# Side-chain swaps in a minibinder against a halobacterial MOSC domain-containing protein

Target sequence: MARLDRLRVYPVKGLDGIELEASDVLEGGTLAYDREFALFDEADEVLNGKRDDRVHDLATDFDPAIHTLTVETPGGETRAFDLEADRETAAAWFGEFFDEALSFERDPSLGYVDRREMGPSVISTATLRTVADWFDGMTVEGARRRLRANVEVAGVEPFWEDRFVGEDAPAFEIGDVRFEGVTPCGRCVVPQRDPDTGESIPEFRERFVRKREETFPDWADSDAFDHYYSAMIIARVPETNRGATLRAGDSIEIVAN

Starting binder, 63 residues: RRRYYRDPEEERRAREALEEYIREHGLKSLDEFTDEQFEEFLEQLAAMGLDDAFNNLFFNSDD

Predicted starting complex, target first:
């Protein structure tokens, strides 16, 4: 049976995610804590792994109850920062690590998302397993960390989520919360990089596209896909369903759109 | 800080640049780009100020 298995959010844009047992859908349609914080340079450009691959040298964790970011460096140093009360101290530390002046900003109402009219990303575990199998030595957890989804669905076939995008696509409900597929999630350079080292897999996109095309599901509307370098979907929660809570273990049902 | 703004003119120009690159290299689609061609194309777009518009059209992860 289709069910919500894992919820993951990424409290600081570009850094490691955390798993939650439950997450609120905010008024803007994003999940609580998802990209709530971001680092910016003096030109107001966001710091991410594309700009500086040393971001992958850091292992991070976040405690949402106390807004505390914990950071571990390659040398084994561990630091903790209160991002609600003392972002300036955190920003100075990250600035020294990356050799640039940085500010640490917060948006608790929507987060620093690139597409403010869209909602959470949705992937199945079977999709993650299939992607991992395309690349030598990639584990399911490795694929999960590379693809950075919010909602992971268990008990379904690979690329089950692809059915929800396109002109005549159905909707789905997680518990009592309605989701409407918006678009396949096209991927950038981040999935090709090792989440711990930043090392790229040679020809990652070329292999991904070839395998994706070979395994494109019969139930998906190919007209909804501009290209095959895509995994997971972006889905929107209608305004009347916002404010609700998603919980691990919630059943999922396909419904008419 | 990047605005949450989509510029239809920039998106149109980005799509035209993609179509021209495809034609110039004898390709059928974005899916046929080698990784080297993809990197080269993104550099050309950045020089034209169109890389954000292209990403908005085709790549929509919050990575």
């Amino acid at each position: 049976m289709a069910r919500l298995d894992r919820l993951r959010v990424y409290p600081v844009k570009g850094l490691d995610g955390i798993e939650l047992e439950a997450s609120d859908v905010l008024e803007g349609g994003t999940l609580a804590y998802d990209r709530e914080f971001a680092l910016f340079d003096e030109a107001d450009e966001v710091l991410n792994g594309k700009r500086d691959d040393r971001v992958h040298d850091l292992a991070t964790d976040f405690d949402p109850a106390i807004h505390t970011l914990t950071v571990e460096t390659p040398g084994g140093e561990t630091r903790a920062f209160d991002l609600e009360a003392d972002r300036e101290t955190a920003a100075a530390w990250f600035g020294e690590f990356f050799d640039e002046a940085l500010s640490f900003e917060r948006d608790p109402s929507l987060g620093y998302v690139d597409r403010r009219e869209m909602g959470p990303s949705v992937i199945s575990t079977a999709t993650l397993r299939t992607v991992a199998d395309w690349f030598d030595g990639m584990t399911v957890e490795g694929a999960r960390r590379r693809l950075r989804a919010n909602v992971e669905v268990a008990g379904v076939e690979p690329f089950w989520e692809d059915r929800f995008v396109g002109e005549d696509a159905p909707a789905f409900e997680i518990g009592d919360v309605r989701f409407e597929g918006v678009t396949p999630c096209g991927r950038c350079v981040v999935p090709q990089r090792d989440p711990d080292t930043g090392e790229s897999i040679p020809e990652f996109r070329e292999r991904f596209v070839r395998k994706r095309e070979e395994t494109f599901p019969d139930w998906a509307d190919s007209d909804a896909f501009d290209h095959y370098y895509s995994a997971m979907i972006i889905a929107r929660v209608p305004e009347t369903n916002r404010g609700a809570t998603l919980r691990a273990g919630d059943s999922i049902e396909i419904v008419a759109n | 800080r990047r605005r949450y703004y989509r510029d239809p003119e920039e998106e149109r120009r980005a799509r035209e640049a993609l179509e021209e690159y495809i034609r110039e290299h004898g390709l059928k689609s974005l899916d046929e780009f080698t990784d080297e061609q993809f990197e080269e194309f993104l550099e050309q777009l950045a020089a034209m100020g169109l890389d954000d518009a292209f990403n908005n059209l085709f790549f929509n992860s919050d990575d």

The site on this MOSC domain-containing protein was rich in arginine. The binder's acidic tail lay near target Arg35, Arg148 and Arg187, and its N-terminal loop ran alongside target Val113 to Arg116. Its middle loop and helices 2 and 3 met target Arg205 and the loop around His227.

All structures and binding outcomes here were computed, not measured. Each variant was built on the running best, and only improvements were carried forward.

## Arg2→Asp

With Arg2→Asp, predicted affinity improved over the starting design, and the swap was kept. In the N-terminal loop, arginine had only grazed target Asp44. Aspartate formed a salt bridge with target Arg116, and binder Tyr4 gained contact with target Arg115. A negative charge probably suited this basic stretch.

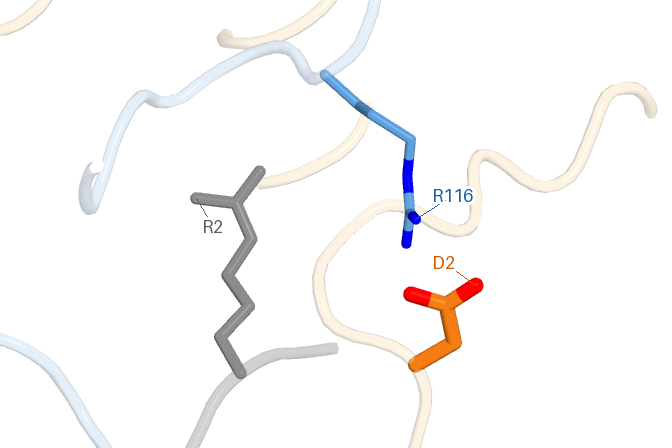
Arg2→Asp beside target Arg116, with the old binder laid onto the new pose (old side chain gray, new one orange, target residues blue). In every panel, a dashed line is a polar contact in that particular model; the text goes by what most predictions agree on, which may be fewer bonds.

## Phe38→Thr

Under Phe38→Thr, modelled affinity dropped sharply. On helix 2, phenylalanine had merely brushed target Arg205, and threonine made no lasting contact. Binder Asp35 also lost its hold on target Glu206. A small polar side chain may have supported the helix less well.

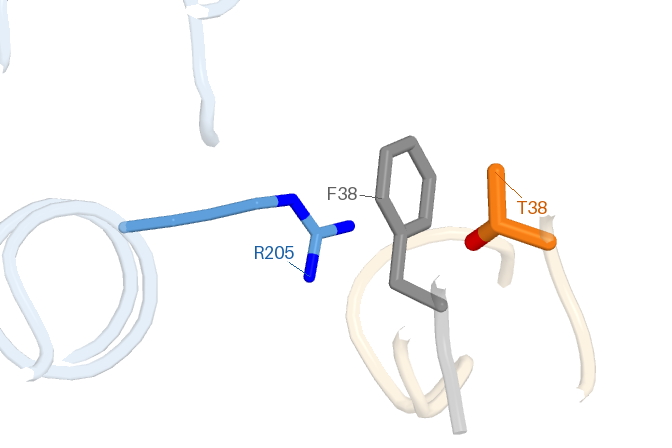
Phe38→Thr beside target Arg205.

## Asp62→Glu

According to the prediction, Asp62→Glu made the binder neither clearly better nor worse at holding the target. Both tail acids formed a salt bridge with target Lys13 and hydrogen-bonded to the backbone of target Asp114, so the extra length apparently mattered little.

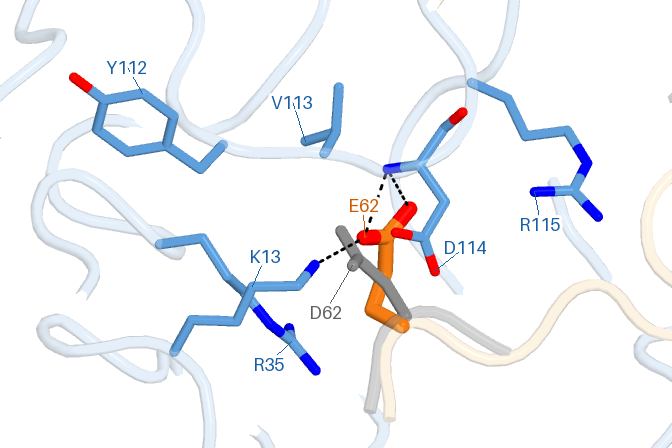
Asp62→Glu among target Lys13, Arg35, Val113 and Asp114.

## Phe33→Tyr

When it came to Phe33→Tyr, predicted binding got worse. This middle-loop position bonded to target Arg205 through its backbone either way, and the hydroxyl added no contact. Binder Asp2 and Tyr4 lost their contacts with target Arg116, though how the swap would cause that was unclear.

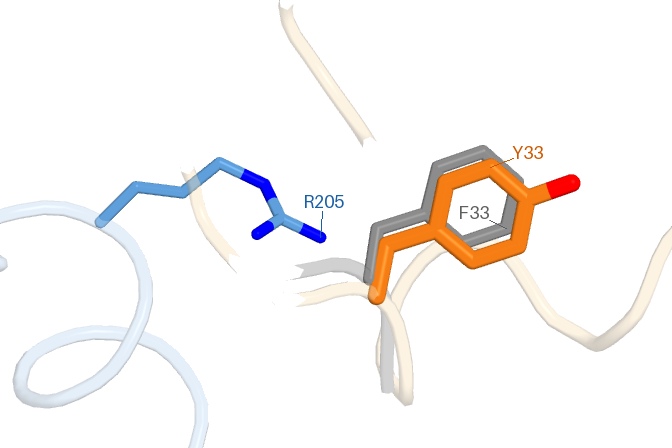
Phe33→Tyr near target Arg205.

## Arg6→Asp, Leu30→Ser and Asp31→Glu

With Arg6→Asp, Leu30→Ser and Asp31→Glu, computed affinity diminished greatly versus the running best. These loop positions had respectively sat near target Arg115, rested on His227, and touched Val209, His227 and Tyr228. The variant could not be placed reliably on the target, so its contacts were unknown and no single swap could be blamed.

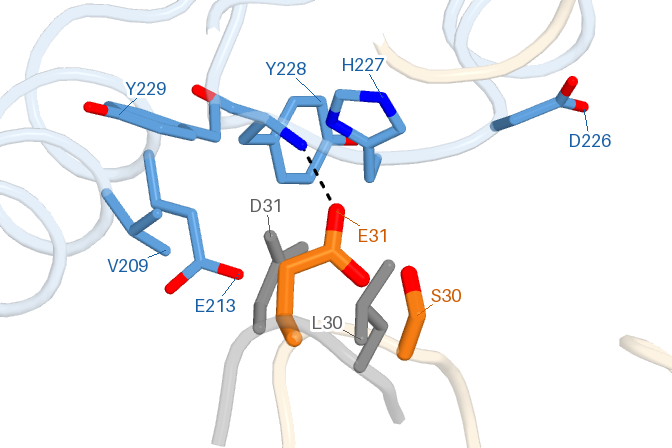
Asp31→Glu and Leu30→Ser near target Val209, His227 and Tyr228.

## Asp35→Tyr

Under Asp35→Tyr, predicted affinity fell steeply. On helix 2, aspartate had formed a salt bridge with target Arg205 and a backbone hydrogen bond to Glu206. Tyrosine held neither, and binder Asp2 lost its bridge to target Arg116. The acid probably anchored the helix despite the nearby glutamate.

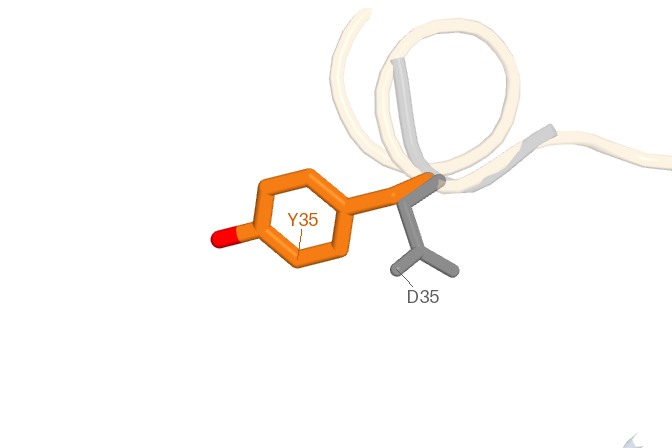
Asp35→Tyr, with the old binder laid onto the new pose and no target residue close enough to draw.

## Asn56→Glu

According to the prediction, Asn56→Glu made the binder worse at holding the target. This helix 3 position lost its backbone hydrogen bond to target Arg115, and glutamate found no steady partner. An acid near an arginine did not guarantee a salt bridge.

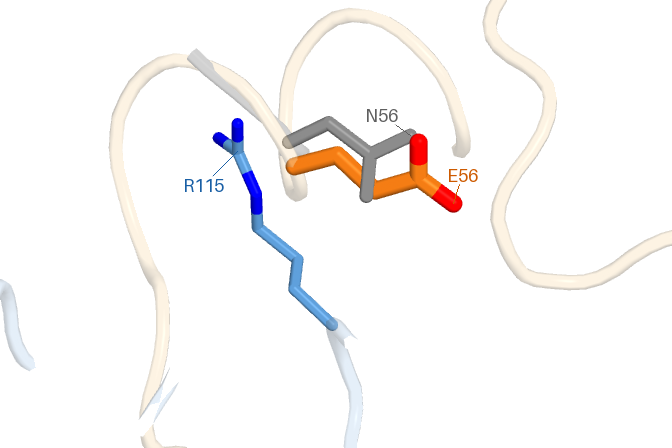
Asn56→Glu beside target Arg115.

## Arg3→Phe

As for Arg3→Phe, modelled binding stayed about where it was. The ring kept this loop position against target Tyr112 and also reached hydrophobic Phe40 and Val46. Binder Tyr4 lost contact with target Asp114, which may have offset the gain.

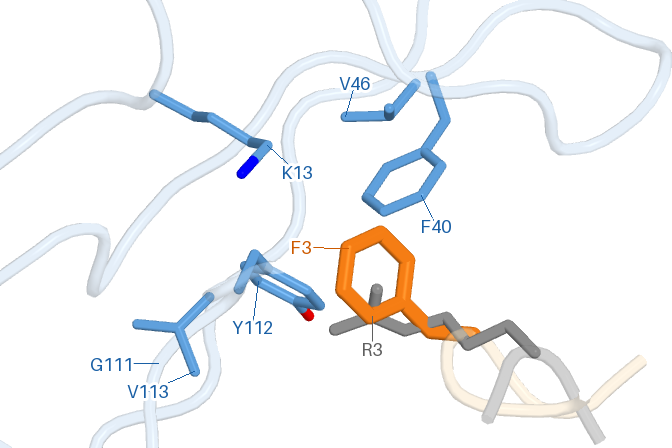
Arg3→Phe among target Phe40, Val46 and Tyr112.

## Asp31→Asn

With Asp31→Asn, predicted affinity improved over the running best, and the swap was carried forward. Both residues sat against target Val209, His227 and Tyr228 and hydrogen-bonded to the Tyr228 backbone, so contacts did not explain the gain. A neutral amide may have been cheaper to shield from water than a charge.

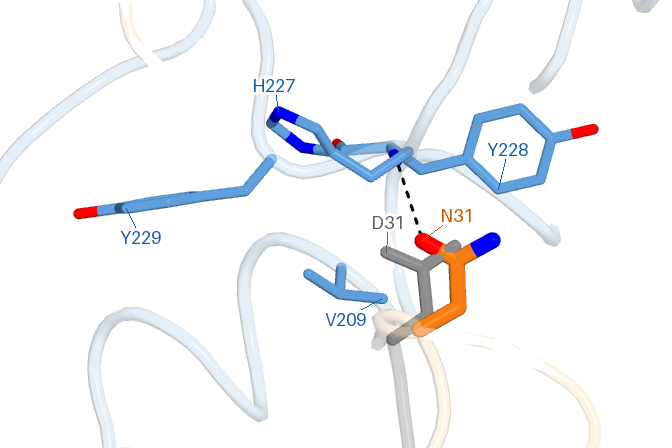
Asp31→Asn among target Val209, His227 and Tyr228.

## Arg6→Phe, Leu30→Ala and Phe58→Leu

Under Arg6→Phe, Leu30→Ala and Phe58→Leu, computed affinity moved far downward. Binder Phe6 leaned on target Arg115, and Leu58 kept the old helix 3 contacts. However, binder positions 30 and 59 both parted from target His227, a plausible cause that the combined swaps left unproven.

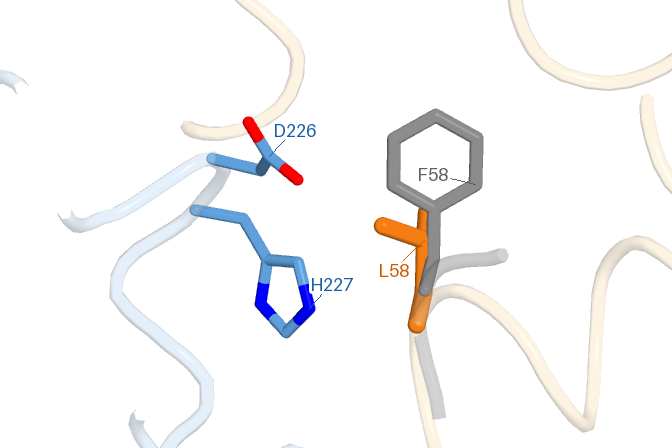
Phe58→Leu beside target Asp226 and His227.

## Phe38→Leu, Phe58→Tyr and Ser61→Asp

According to the prediction, Phe38→Leu, Phe58→Tyr and Ser61→Asp made the binder better at holding the target, and all were kept. Binder Leu38 still touched target Arg205, and binder Tyr58 still met target Asp226 and His227. In the tail, Asp61 traded serine's backbone bond with target Gly186 for a hydrogen bond to the target's Cys188 backbone, and took over a salt bridge to target Arg187 from binder Asp63. That pairing may have helped, but no swap was tested alone.

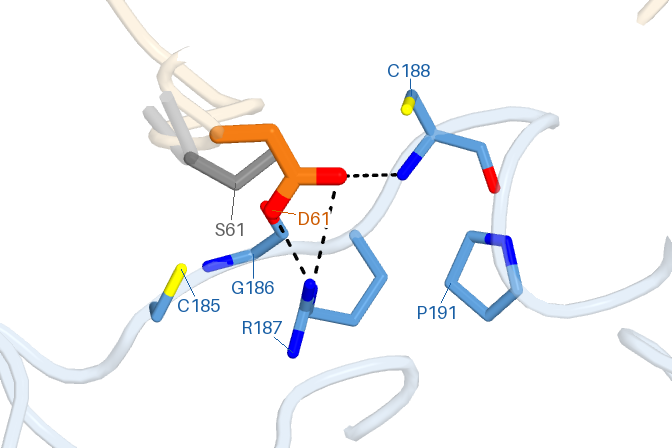
Ser61→Asp beside target Gly186, Arg187 and Cys188.

## Thr34→Tyr, Asn60→Glu and Asp62→Ala

When it came to Thr34→Tyr, Asn60→Glu and Asp62→Ala, predicted binding got worse. Binder Tyr34 kept the backbone bond to target Arg205. Binder Glu60 paired with target Arg115 but approached the like charge of target Asp114. Alanine gave up the hydrogen bond to that residue's backbone, and binder Asp63 lost its bridge to target Arg148. The tail's new contacts apparently did not compensate.

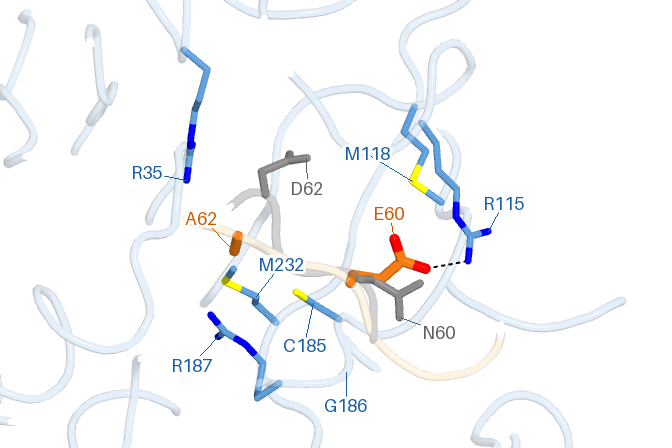
Asn60→Glu and Asp62→Ala among target Arg35, Arg115, Cys185 and Gly186.

## Asn31→Asp, Leu42→Phe and Asp61→Ser

With Asn31→Asp, Leu42→Phe and Asp61→Ser, modelled affinity diminished versus the running best. Binder position 31 kept its contacts but regained its charge, serine lost the bridge to target Arg187, and position 42 on helix 2 stayed off the interface. Either reversal could have contributed.

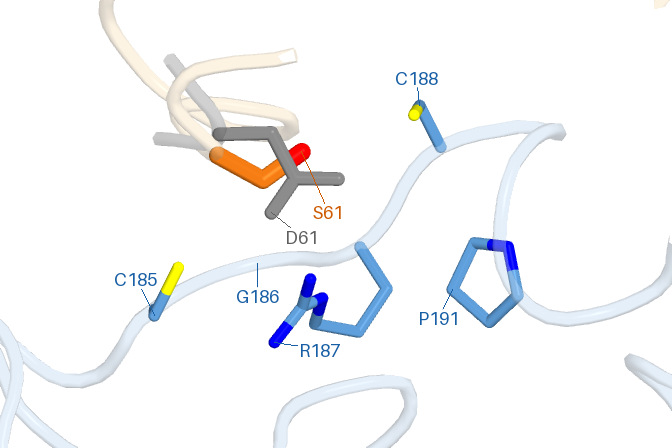
Asp61→Ser beside target Gly186, Arg187 and Cys188.

## Thr34→Arg

Under Thr34→Arg, predicted affinity hardly moved. This loop position lost its backbone hydrogen bond to target Arg205 and only skimmed that residue and Glu206, suggesting that it carried little of the interface.

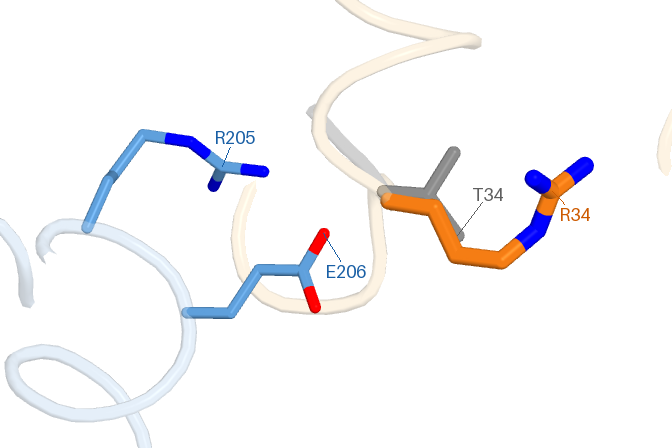
Thr34→Arg near target Arg205 and Glu206.

## Asn31→Leu, Asp35→Tyr and Asp62→Trp

According to the prediction, Asn31→Leu, Asp35→Tyr and Asp62→Trp made the binder much worse at holding the target. Hydrophobic or aromatic groups replaced the polar partners of target Tyr228, Arg205 and Asp114, and no trustworthy bound arrangement emerged. Asp35→Tyr had already been very costly alone, so the share of the other swaps was unknown.

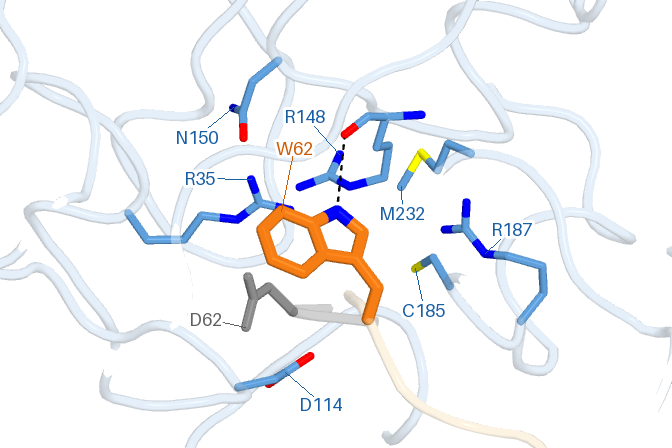
Asp62→Trp among target Arg35, Asp114, Arg148 and Arg187.

## Asn31→Gln, Asp61→Thr and Asp63→Gln

As for Asn31→Gln, Asp61→Thr and Asp63→Gln, computed binding got far worse. Binder Gln31 still held target Tyr228 but left Val209 and His227. Tail positions 61 and 63 gave up salt bridges to target Arg187, Arg35 and Arg148, although binder Asp62 picked up the one to Arg35. Removing negative charge from such basic surroundings probably contributed.

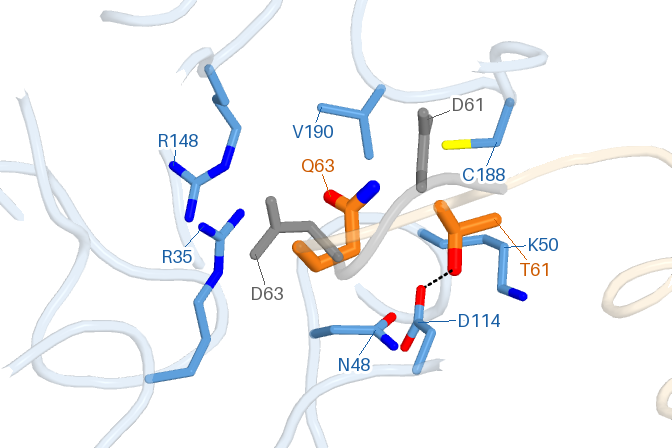
Asp63→Gln and Asp61→Thr among target Arg35, Asn48, Arg148 and Cys188.

## Leu30→Arg

With Leu30→Arg, predicted affinity fell below that of the running best. From the middle loop, arginine gained a salt bridge with target Asp226 and a hydrogen bond to His227. Binder Tyr58 and Phe59 lost their contacts with that histidine, which seemed to outweigh the new bonds.

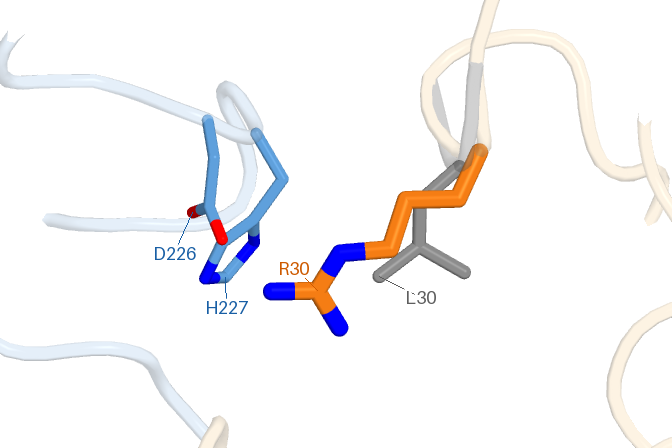
Leu30→Arg beside target Asp226 and His227.

## Tyr58→Arg

Under Tyr58→Arg, modelled affinity moved downward. This helix 3 position kept its backbone bond to target His227 but no longer nestled against it or Asp226, and no salt bridge formed. Binder Phe59 also left the histidine, suggesting that close fit mattered more here than opposite charge.

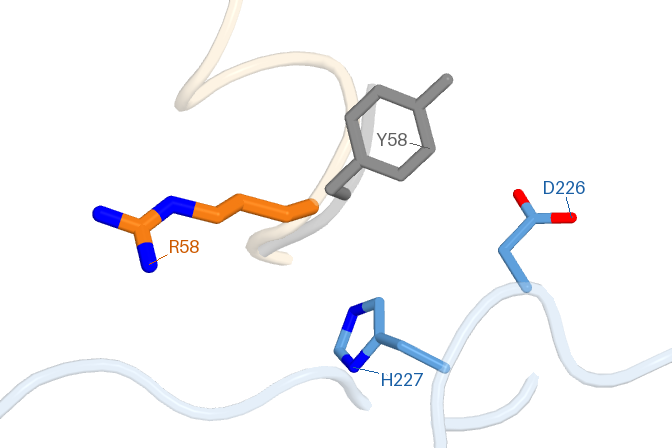
Tyr58→Arg beside target Asp226 and His227.

## The final design

The best design combined Arg2→Asp, Asp31→Asn, Phe38→Leu, Phe58→Tyr and Ser61→Asp. It was predicted to bind far better than the start, with a confidently modelled interface.

Final binder: RDRYYRDPEEERRAREALEEYIREHGLKSLNEFTDEQLEEFLEQLAAMGLDDAFNNLYFNDDD

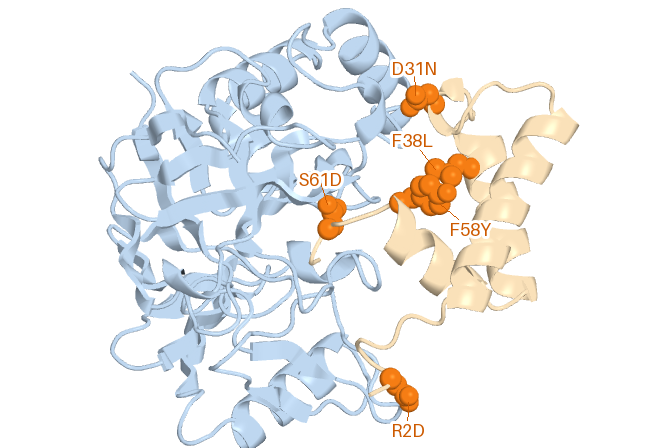
The final complex, with the target pale blue, the binder pale orange and side chains that differ from the start as orange spheres.

## What this target wanted

The predictions favored well-placed acids facing the target's arginines: binder Asp35 at target Arg205, Asp61 at Arg187, and Asp63 at Arg35 and Arg148, though the evidence for the last two came from combined swaps. Binder Asp2 also helped, even though its bridge to target Arg116 was not seen in the final model.

Around target His227, they favored neutral, close-fitting binder side chains: leucine at 30, asparagine at 31, and aromatic rings at 58 and 59. Position 38 appeared to need a sizeable hydrophobic residue. Binder Tyr4 lay broadly against the target loop around Val113 but, like binder Phe59, was never swapped. Positions 3 and 34 tolerated their single swaps, and 62 accepted either acid.

The changes to avoid, by prediction, were tyrosine at 33 or 35, threonine at 38, glutamate at 56, arginine at 30 or 58, and probably stripping acids from the tail.